# Shaping a minibinder against a ykrK family protein

The target is the BS ykrK family protein from Lactobacillaceae. Its binding site is largely helical, combining a long helix near the C-terminus with adjacent loops and parts of neighbouring helices.

Target sequence: MENNQFEIQIAELSRAKLPLWKEFPDFELYMDQLVNLGNRYLQLLQETEITPSMINSYVKKGIMHRPNKKRYDTANVAELVVISLLKSIYSLDAIKKGLHDATSQTSIDDAYDYFATSFNQTLDEITDKCFTFKLDTQEDPLLLTEQFSIHAVIYKIIGEKLINLLAHDKNH

Starting minibinder sequence: SFLEKLAEGALEQFEAFLEARERAREEGDSRFRSFFDDDDDNSRILAFFLAVAFRARLYERRNQ

Predicted structure:
């Protein structure tokens, strides 16, 4: 029986899990440590590697908090994870507004844990036989837009896998 | 099959997005309306859902 390359890739994707806030380092990091950590956390979710140039750009544009004397903290790690995931579907200006809105009445650790928990749960549901969870289109608007953003990221990841597999099959 | 359920789920997300956009047109919450005002972002999100649905069904046919 032939192994399905798609099933292998979905099984690999199903092992992806964003860390929660308490799982992040509680000490300050230099740039190279931040980059390595972000790439490790996202290695199953994206093919594009995070670079120091990207992080510098996020700080310059005010999306990521400025480091203190070249030291990055837990909030910077959380910001890096969320920005990197959303960058594939939104402009940086839209991400900046979204991060501002998410933390306007909620601490960054709670806002991050809500995002990460929702992401992990949605990924599990989609990769584990696509259990149908209909989004309630009458839900609170800010929660609904976050839910659409998370689904869009996950379906974009899966769609890229299908593109690559279809292109590979054509060449054979 | 998983590919059939994936395609169905992607189409459900596409339809839910369209419903939410229609609701946002009627709502007074400016942040909700502005989420759906950027035609480029909306088109990209909708395209991701449709692309998954179409490609999942195409891949399944080629591998049956």
């Amino acid at each position: 029986m032939e192994n399905n390359q798609f099933e292998i890739q979905i099984a690999e994707l199903s092992r992806a899990k964003l860390p929660l806030w308490k799982e992040f380092p509680d000490f300050e990091l230099y740039m190279d440590q931040l980059v390595n950590l972000g790439n490790r956390y996202l290695q199953l979710l994206q093919e594009t590697e995070i670079t120091p140039s990207m992080i510098n750009s996020y700080v310059k544009k005010g999306i990521m908090h400025r480091p203190n004397k070249k030291r990055y903290d837990t909030a910077n790690v959380a910001e890096l994870v969320v920005i990197s995931l959303l960058k594939s579907i939104y402009s940086l200006d839209a991400i900046k507004k979204g991060l501002h809105d998410a933390t306007s009445q909620t601490s960054i650790d709670d806002a991050y844990d809500y995002f990460a928990t929702s992401f992990n749960q949605t990924l599990d549901e989609i990769t584990d036989k696509c259990f149908t969870f209909k989004l309630d289109t009458q839900e609170d608007p800010l929660l609904l837009t976050e839910q659409f953003s998370i689904h869009a990221v996950i379906y974009k990841i899966i769609g890229e896998k299908l593109i690559n597999l279809l292109a590979h099959d054509k060449n054979h | 099959s998983f590919l059939e359920k994936l395609a169905e789920g992607a189409l459900e997300q596409f339809e839910a997005f369209l419903e939410a956009r229609e609701r946002a047109r009627e709502e007074g919450d400016s942040r909700f309306r502005s989420f759906f005002d950027d035609d480029d972002d909306n088109s990209r999100i909708l395209a991701f859902f449709l692309a998954v649905a179409f490609r999942a069904r195409l891949y399944e046919r080629r591998n049956q």

The structures and outcomes described here are computed, and none is measured. Each variant is built on the running best and compared with it. Swaps are always in the 64-residue binder, and residues numbered above 64 belong to the target.

## Helix 3 and the edges of the site

The first variant combines Glu8 to Asp, Glu19 to Ala and Leu58 to Arg. Glu8 has no stable partner, Glu19 hydrogen-bonds to Thr137, and Leu58 rests against Leu166. With these swaps, predicted binding gets worse. The variant cannot be placed reliably, so blaming the missing Glu19 hydrogen bond or the charge beside Leu166 is conjecture.

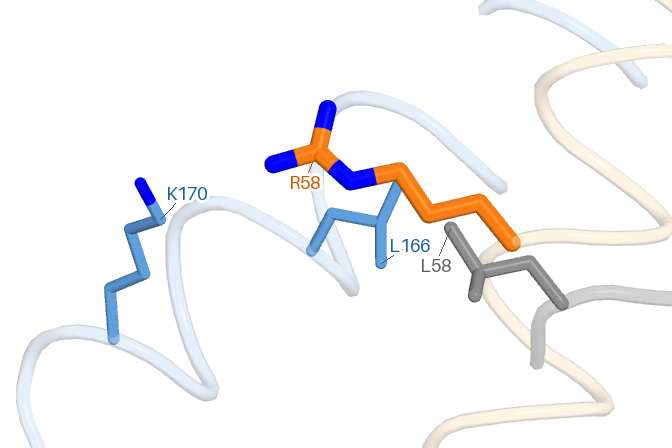
Leu58 to Arg near Leu166 and Lys170, with the old side chain gray, the new one orange and target residues blue. In every panel, a dashed line is a polar contact in that particular model; only those that persist from model to model count as bonds in the text.

Arg62 to Leu replaces another neighbour of Leu166. Next to the running best, this variant is predicted to bind about equally well. Leucine only grazes Leu166, suggesting that this contact contributes little.

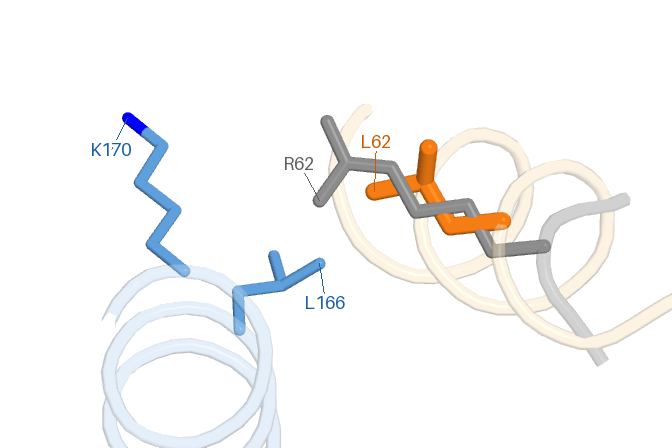
Arg62 to Leu beside target Leu166 and Lys170.

Phe49 to Asn replaces a ring lying against His151, Ala152 and Tyr155. Predicted affinity falls sharply, and no dependable pose emerges. A small polar amide probably cannot replace the ring's broad hydrophobic packing. The starting design remains the running best.

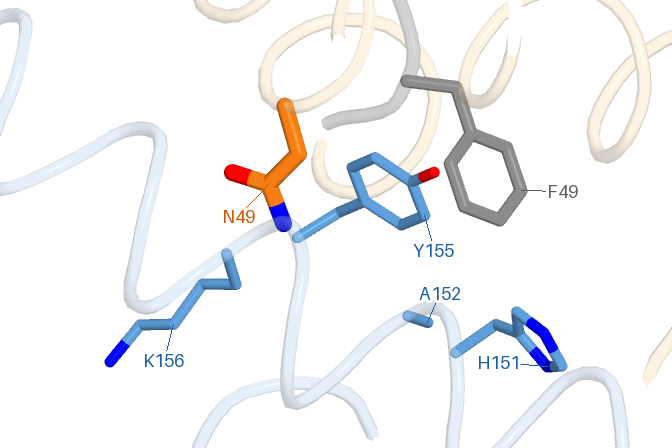
Phe49 to Asn, laid onto the earlier design's pose, near target His151, Ala152 and Tyr155.

## Helix 1 and the target's loop

Leu6 to Ile comes with Gln13 to Met. Leu6 touches the target's Phe6, Tyr155 and Ile158, while Gln13 meets Leu135, His151 and Tyr155. Introduced together, the swaps greatly improve modelled binding and are carried forward. Ile6 gives up Tyr155, Met13 adds Phe148, and binder Lys5 gains hydrogen bonds to the target backbone. Methionine plausibly suits these largely nonpolar surroundings better than an amide, although neither swap is tested alone.

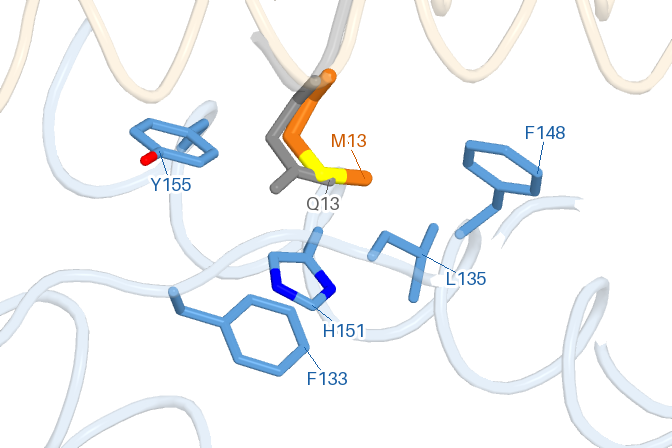
Gln13 to Met among target Leu135, Phe148, His151 and Tyr155.

The next variant carries Lys5 to Arg, Ala16 to Gly and Asp41 to Ile. Lys5 bonds to the backbone of Glu125, Ile126, Asp128 and Phe131; Ala16 touches Phe148, and Asp41 touches Tyr90. Predicted binding stays about where it was. Arg5 keeps those bonds except to Glu125, Gly16 barely reaches Phe148, and Ile41 still meets Tyr90. These positions may be tolerant, or their effects may cancel.

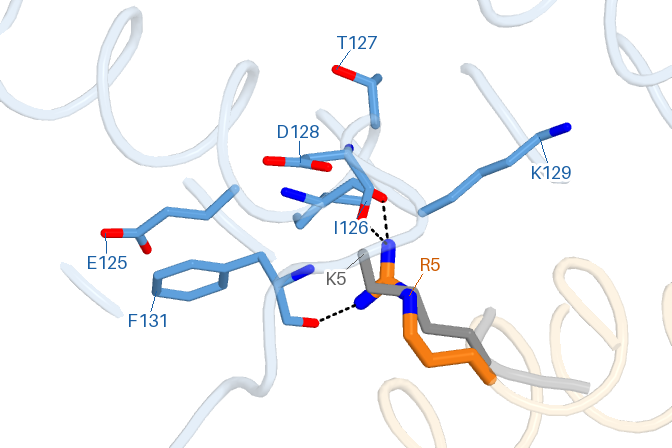
Lys5 to Arg beside target Glu125, Ile126, Asp128 and Phe131.

## Along the target's long helix

Arg23 to His, Arg55 to Trp and Leu58 to Phe are made together. Arg23 bonds to the backbone of Thr137 and Glu139, Arg55 lies along Leu162, Ile163 and Leu166, and Leu58 also meets Leu166. Compared with the running best, the variant is predicted to bind far worse. Trp55 and Phe58 keep the same partners, whereas His23 only touches Gln138. The lost backbone bonds or the added aromatic bulk could be responsible.

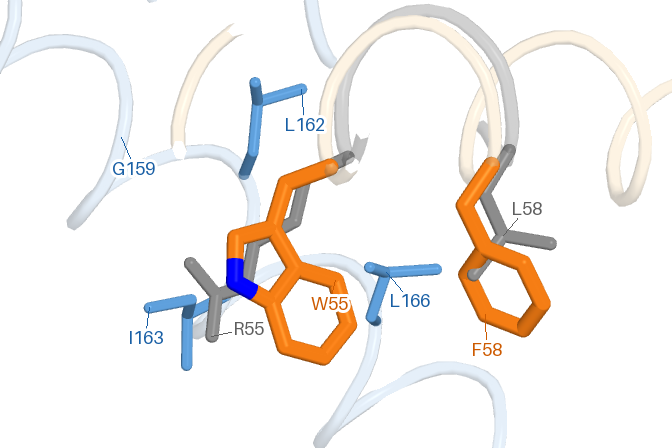
Arg55 to Trp and Leu58 to Phe against target Leu162, Ile163 and Leu166.

Another variant combines Lys5 to Gln, Phe48 to Ala and Arg55 to Leu. Lys5 and Arg55 have the partners described above, and Phe48 leans on Ile89 and Lys156. Predicted affinity goes up, making this the running best. Gln5 keeps the bonds to Asp128 and Phe131, Ala48 makes little contact, and Leu55 meets Gly159, Leu162 and Ile163. The backbone of binder Ala10 also gains a hydrogen bond to Tyr155. Leucine may suit the aliphatic patch, and reduced bulk may let the helices settle, but the contributions cannot be separated.

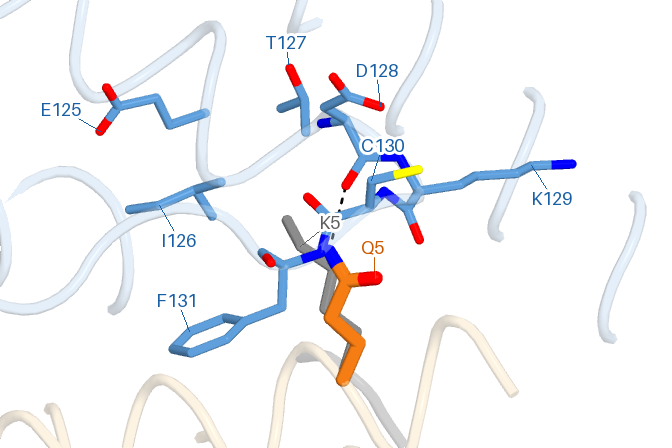
Lys5 to Gln beside target Asp128, Lys129 and Phe131.

Gly9 to Ser and Ala20 to Met enlarge residues that respectively skim Tyr155 and touch Phe148. In this binder, the pair has little effect on predicted binding. Ser9 bonds to Tyr155 and meets Phe131, while Met20 adds Thr137 and Leu144. Binder Gln5 loses its bond to Asp128, which may help offset those gains.

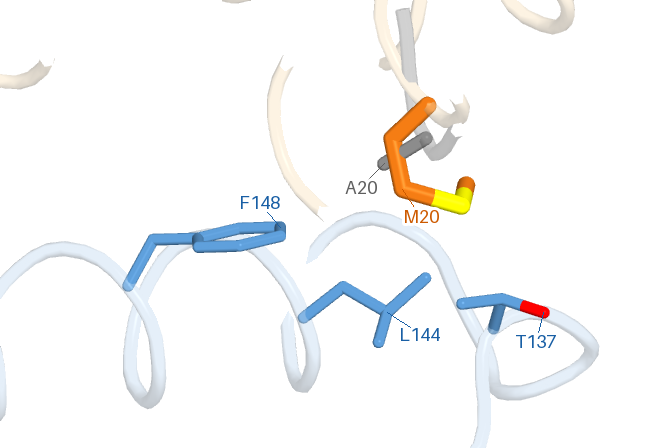
Ala20 to Met near target Thr137, Leu144 and Phe148.

Met13 to Gln is combined with Ala16 to Val and Phe35 to Leu. All the old residues touch Phe148; Met13 also meets Leu135 and His151, and Phe35 meets Tyr90 and Thr145. Here, computed binding gets much worse. Gln13 retains only His151 and Leu35 only Thr145. Val16 adds Leu135, but binder Glu19 loses Thr137. Thinner hydrophobic cover around Phe148 is a likely cause, consistent with the earlier gain when Met13 arrives.

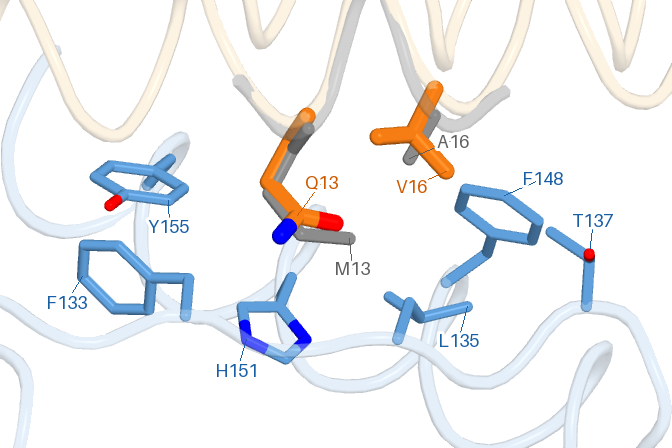
Met13 to Gln and Ala16 to Val near target Leu135, Phe148 and His151.

Phe2 to Leu accompanies Ile45 to Val. Phe2 contacts the target's Phe6, Ile10, Thr127 and Lys129, and Ile45 contacts Tyr90 and Ala152. The variant is expected to bind about as well as the running best. Leu2 keeps only target Ile10, while Val45 keeps its partners, so the ring at binder position 2 appears dispensable.

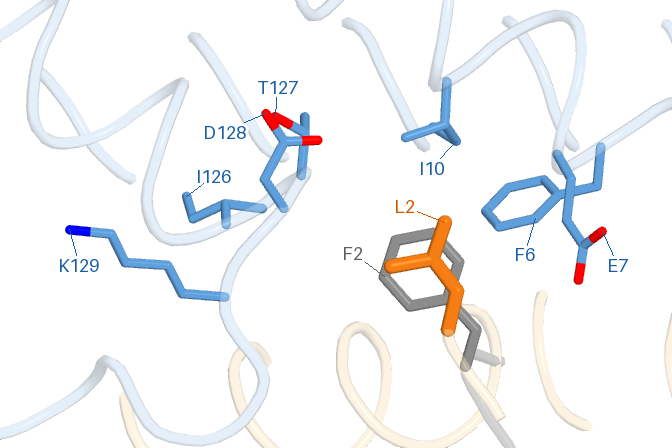
Phe2 to Leu near target Phe6, Ile10, Thr127 and Lys129.

Val52 to Ala trims a side chain facing Tyr155, Ile158 and Gly159. Predicted affinity rises, and the swap is kept. Ala52 touches only Tyr155, but binder Ala48 now sits against Ala152 and Lys156. A smaller residue here probably lets helix 3 fit more closely against the target helix.

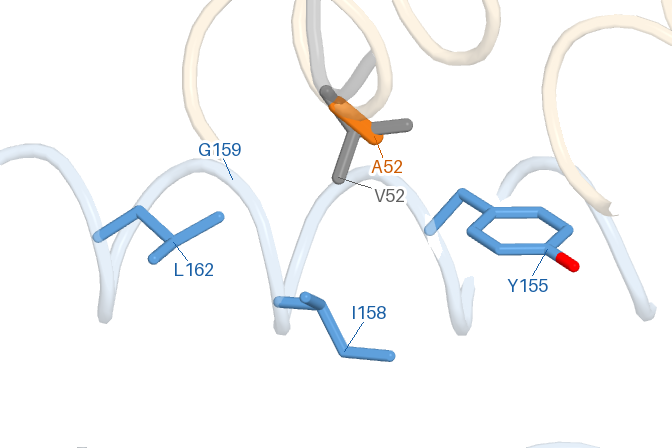
Val52 to Ala opposite target Tyr155, Ile158 and Gly159.

## The Tyr90 patch and the flanking contacts

Ile6 to Val, Phe35 to Trp and Leu55 to Ala come next. Ile6 touches target Phe6 and Ile158; Phe35 spans Tyr90, Thr145 and Phe148; and Leu55 covers Gly159, Leu162 and Ile163. Together, the swaps impair modelled binding. Val6 shifts to Tyr155, Trp35 keeps only Thr145, and Ala55 only Leu162. Tryptophan may fit poorly, or alanine may leave too much nonpolar surface uncovered.

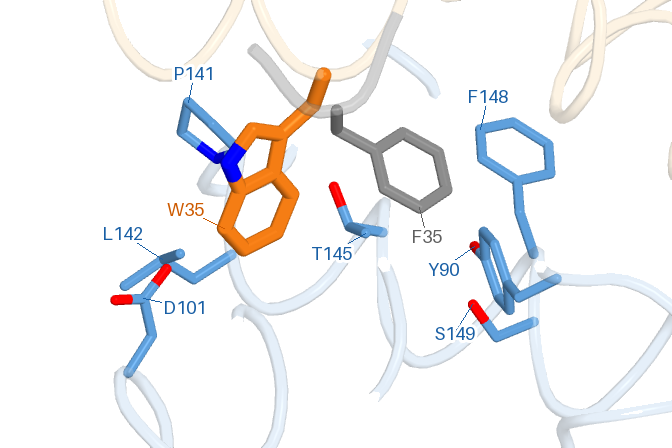
Phe35 to Trp near target Tyr90, Thr145 and Phe148.

Glu12 to Arg is tried with Ala16 to Gly and Ile45 to Val. Glu12 brushes Phe133 and Lys134, Ala16 meets Phe148, and Ile45 now touches Ile89, Tyr90 and Ala152. Predicted binding is essentially unchanged. Arg12 settles against Phe133, perhaps compensating as Gly16 loosens from Phe148 and Val45 loses Ile89.

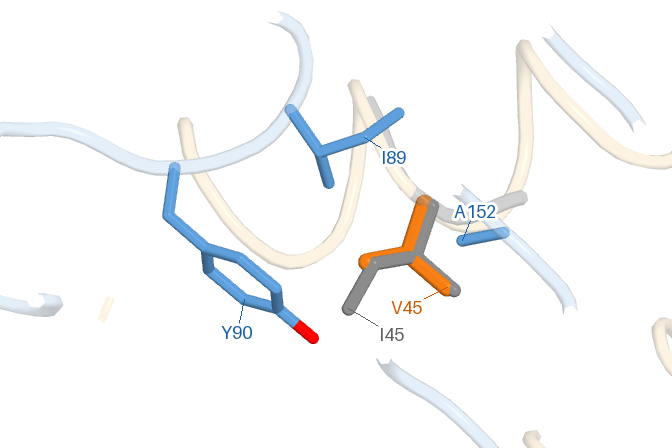
Ile45 to Val beside target Ile89, Tyr90 and Ala152.

Gly9 to Ser and Ile45 to Val are then paired, altering the faint contact with Tyr155 and the packing around Tyr90. This variant and the running best are predicted to bind about equally well. Ser9 again bonds to Tyr155 while binder Gln5 loses Asp128, and Val45 loses Ala152. The serine seems to trade one interaction for another.

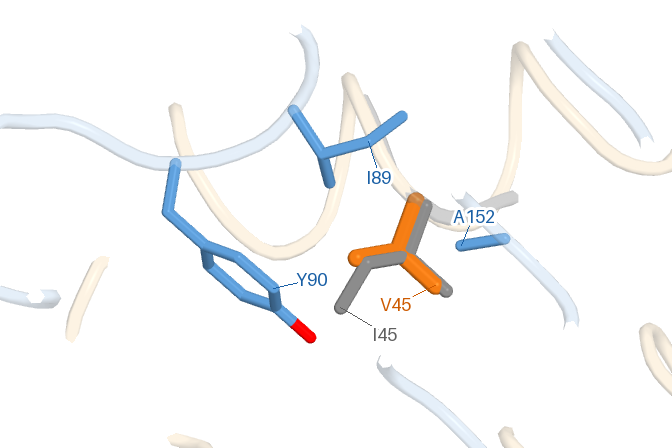
Ile45 to Val with target Ile89, Tyr90 and Ala152.

Glu27 to Leu changes a loop residue with no lasting target contact, and Arg44 to Tyr changes a neighbour of Ile89. Predicted affinity for the pair goes down. Leu27 still lacks a partner and Tyr44 still meets Ile89, so their own contacts do not explain the decline. The cause may be indirect, since binder Phe32, Phe35 and Ile45 all lose some packing.

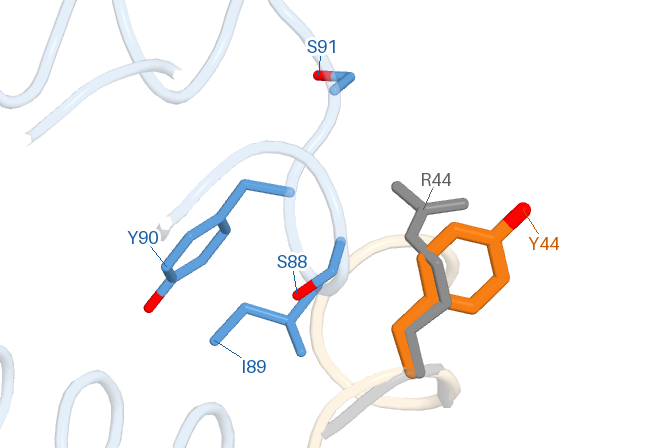
Arg44 to Tyr near target Ile89 and Tyr90.

Gly9 to Leu and Asp41 to Met are made together. Gly9 skims Tyr155, while Asp41 touches Tyr90 and bonds to the Ser91 backbone. The swaps have no appreciable effect on computed binding. Leu9 makes only glancing contacts and Met41 keeps Tyr90 without the hydrogen bond, suggesting that extra hydrophobic bulk offers little here.

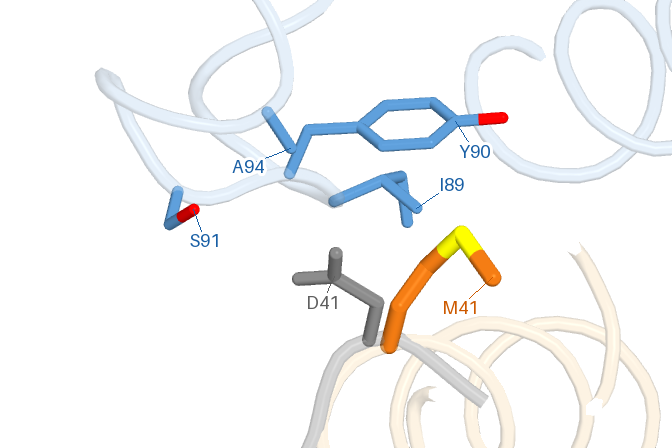
Asp41 to Met near target Tyr90 and Ser91.

Ile6 to Val returns with Leu55 to His, altering the contacts with target Phe6 and Ile158 and with the patch around Leu162. Predicted binding stays roughly level. Val6 makes only light contact, while His55 reaches Leu162, Ile163 and Leu166. Valine thus seems tolerable, which points towards Trp35 or Ala55 in the earlier Val6 variant's decline.

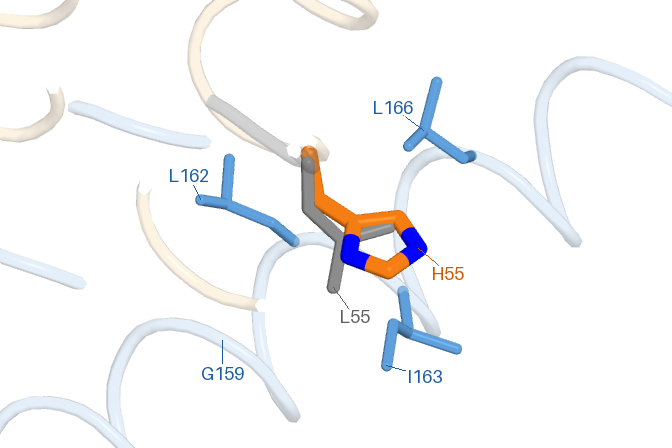
Leu55 to His against target Leu162, Ile163 and Leu166.

## The whole interface

The overall best design carries Lys5 to Gln, Leu6 to Ile, Gln13 to Met, Phe48 to Ala, Val52 to Ala and Arg55 to Leu. It is predicted to bind far better than the starting design.

Final sequence: SFLEQIAEGALEMFEAFLEARERAREEGDSRFRSFFDDDDDNSRILAAFLAAAFLARLYERRNQ

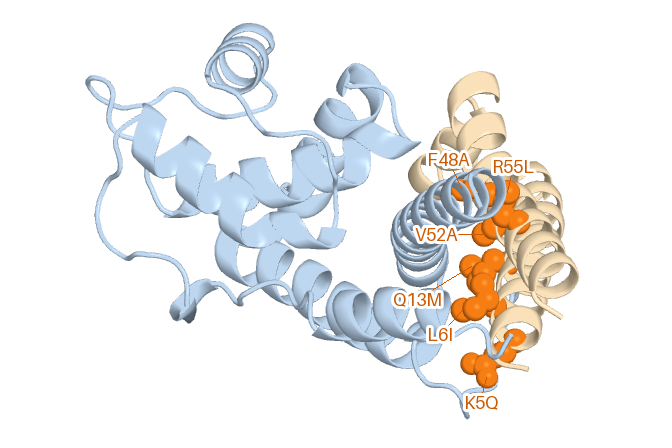
The final complex, with the target pale blue, the binder pale orange and side chains that differ from the start as orange spheres.

The predictions favor hydrophobic cover along the target helix from Phe148 to Leu166, with side chains sized to fit. Single swaps give the clearest support, for an aromatic Phe49 and a small Ala52 in the binder. Combined swaps suggest Met13 and Phe35 around Phe148, a small residue at 48, and a medium-sized one such as leucine at 55. At the rim, the favored design keeps hydrogen bonds from binder Gln5, Glu19 and Arg23 to the target's loop.

Binder positions 2, 9, 41, 45 and 62 appear tolerant of the swaps tried, and added contacts alone do not ensure better predicted binding. The predictions disfavor a small polar residue at 49 and, less certainly, glutamine at 13, leucine or tryptophan at 35, extremes of size at 55, and loss of the hydrogen bonds around Thr137.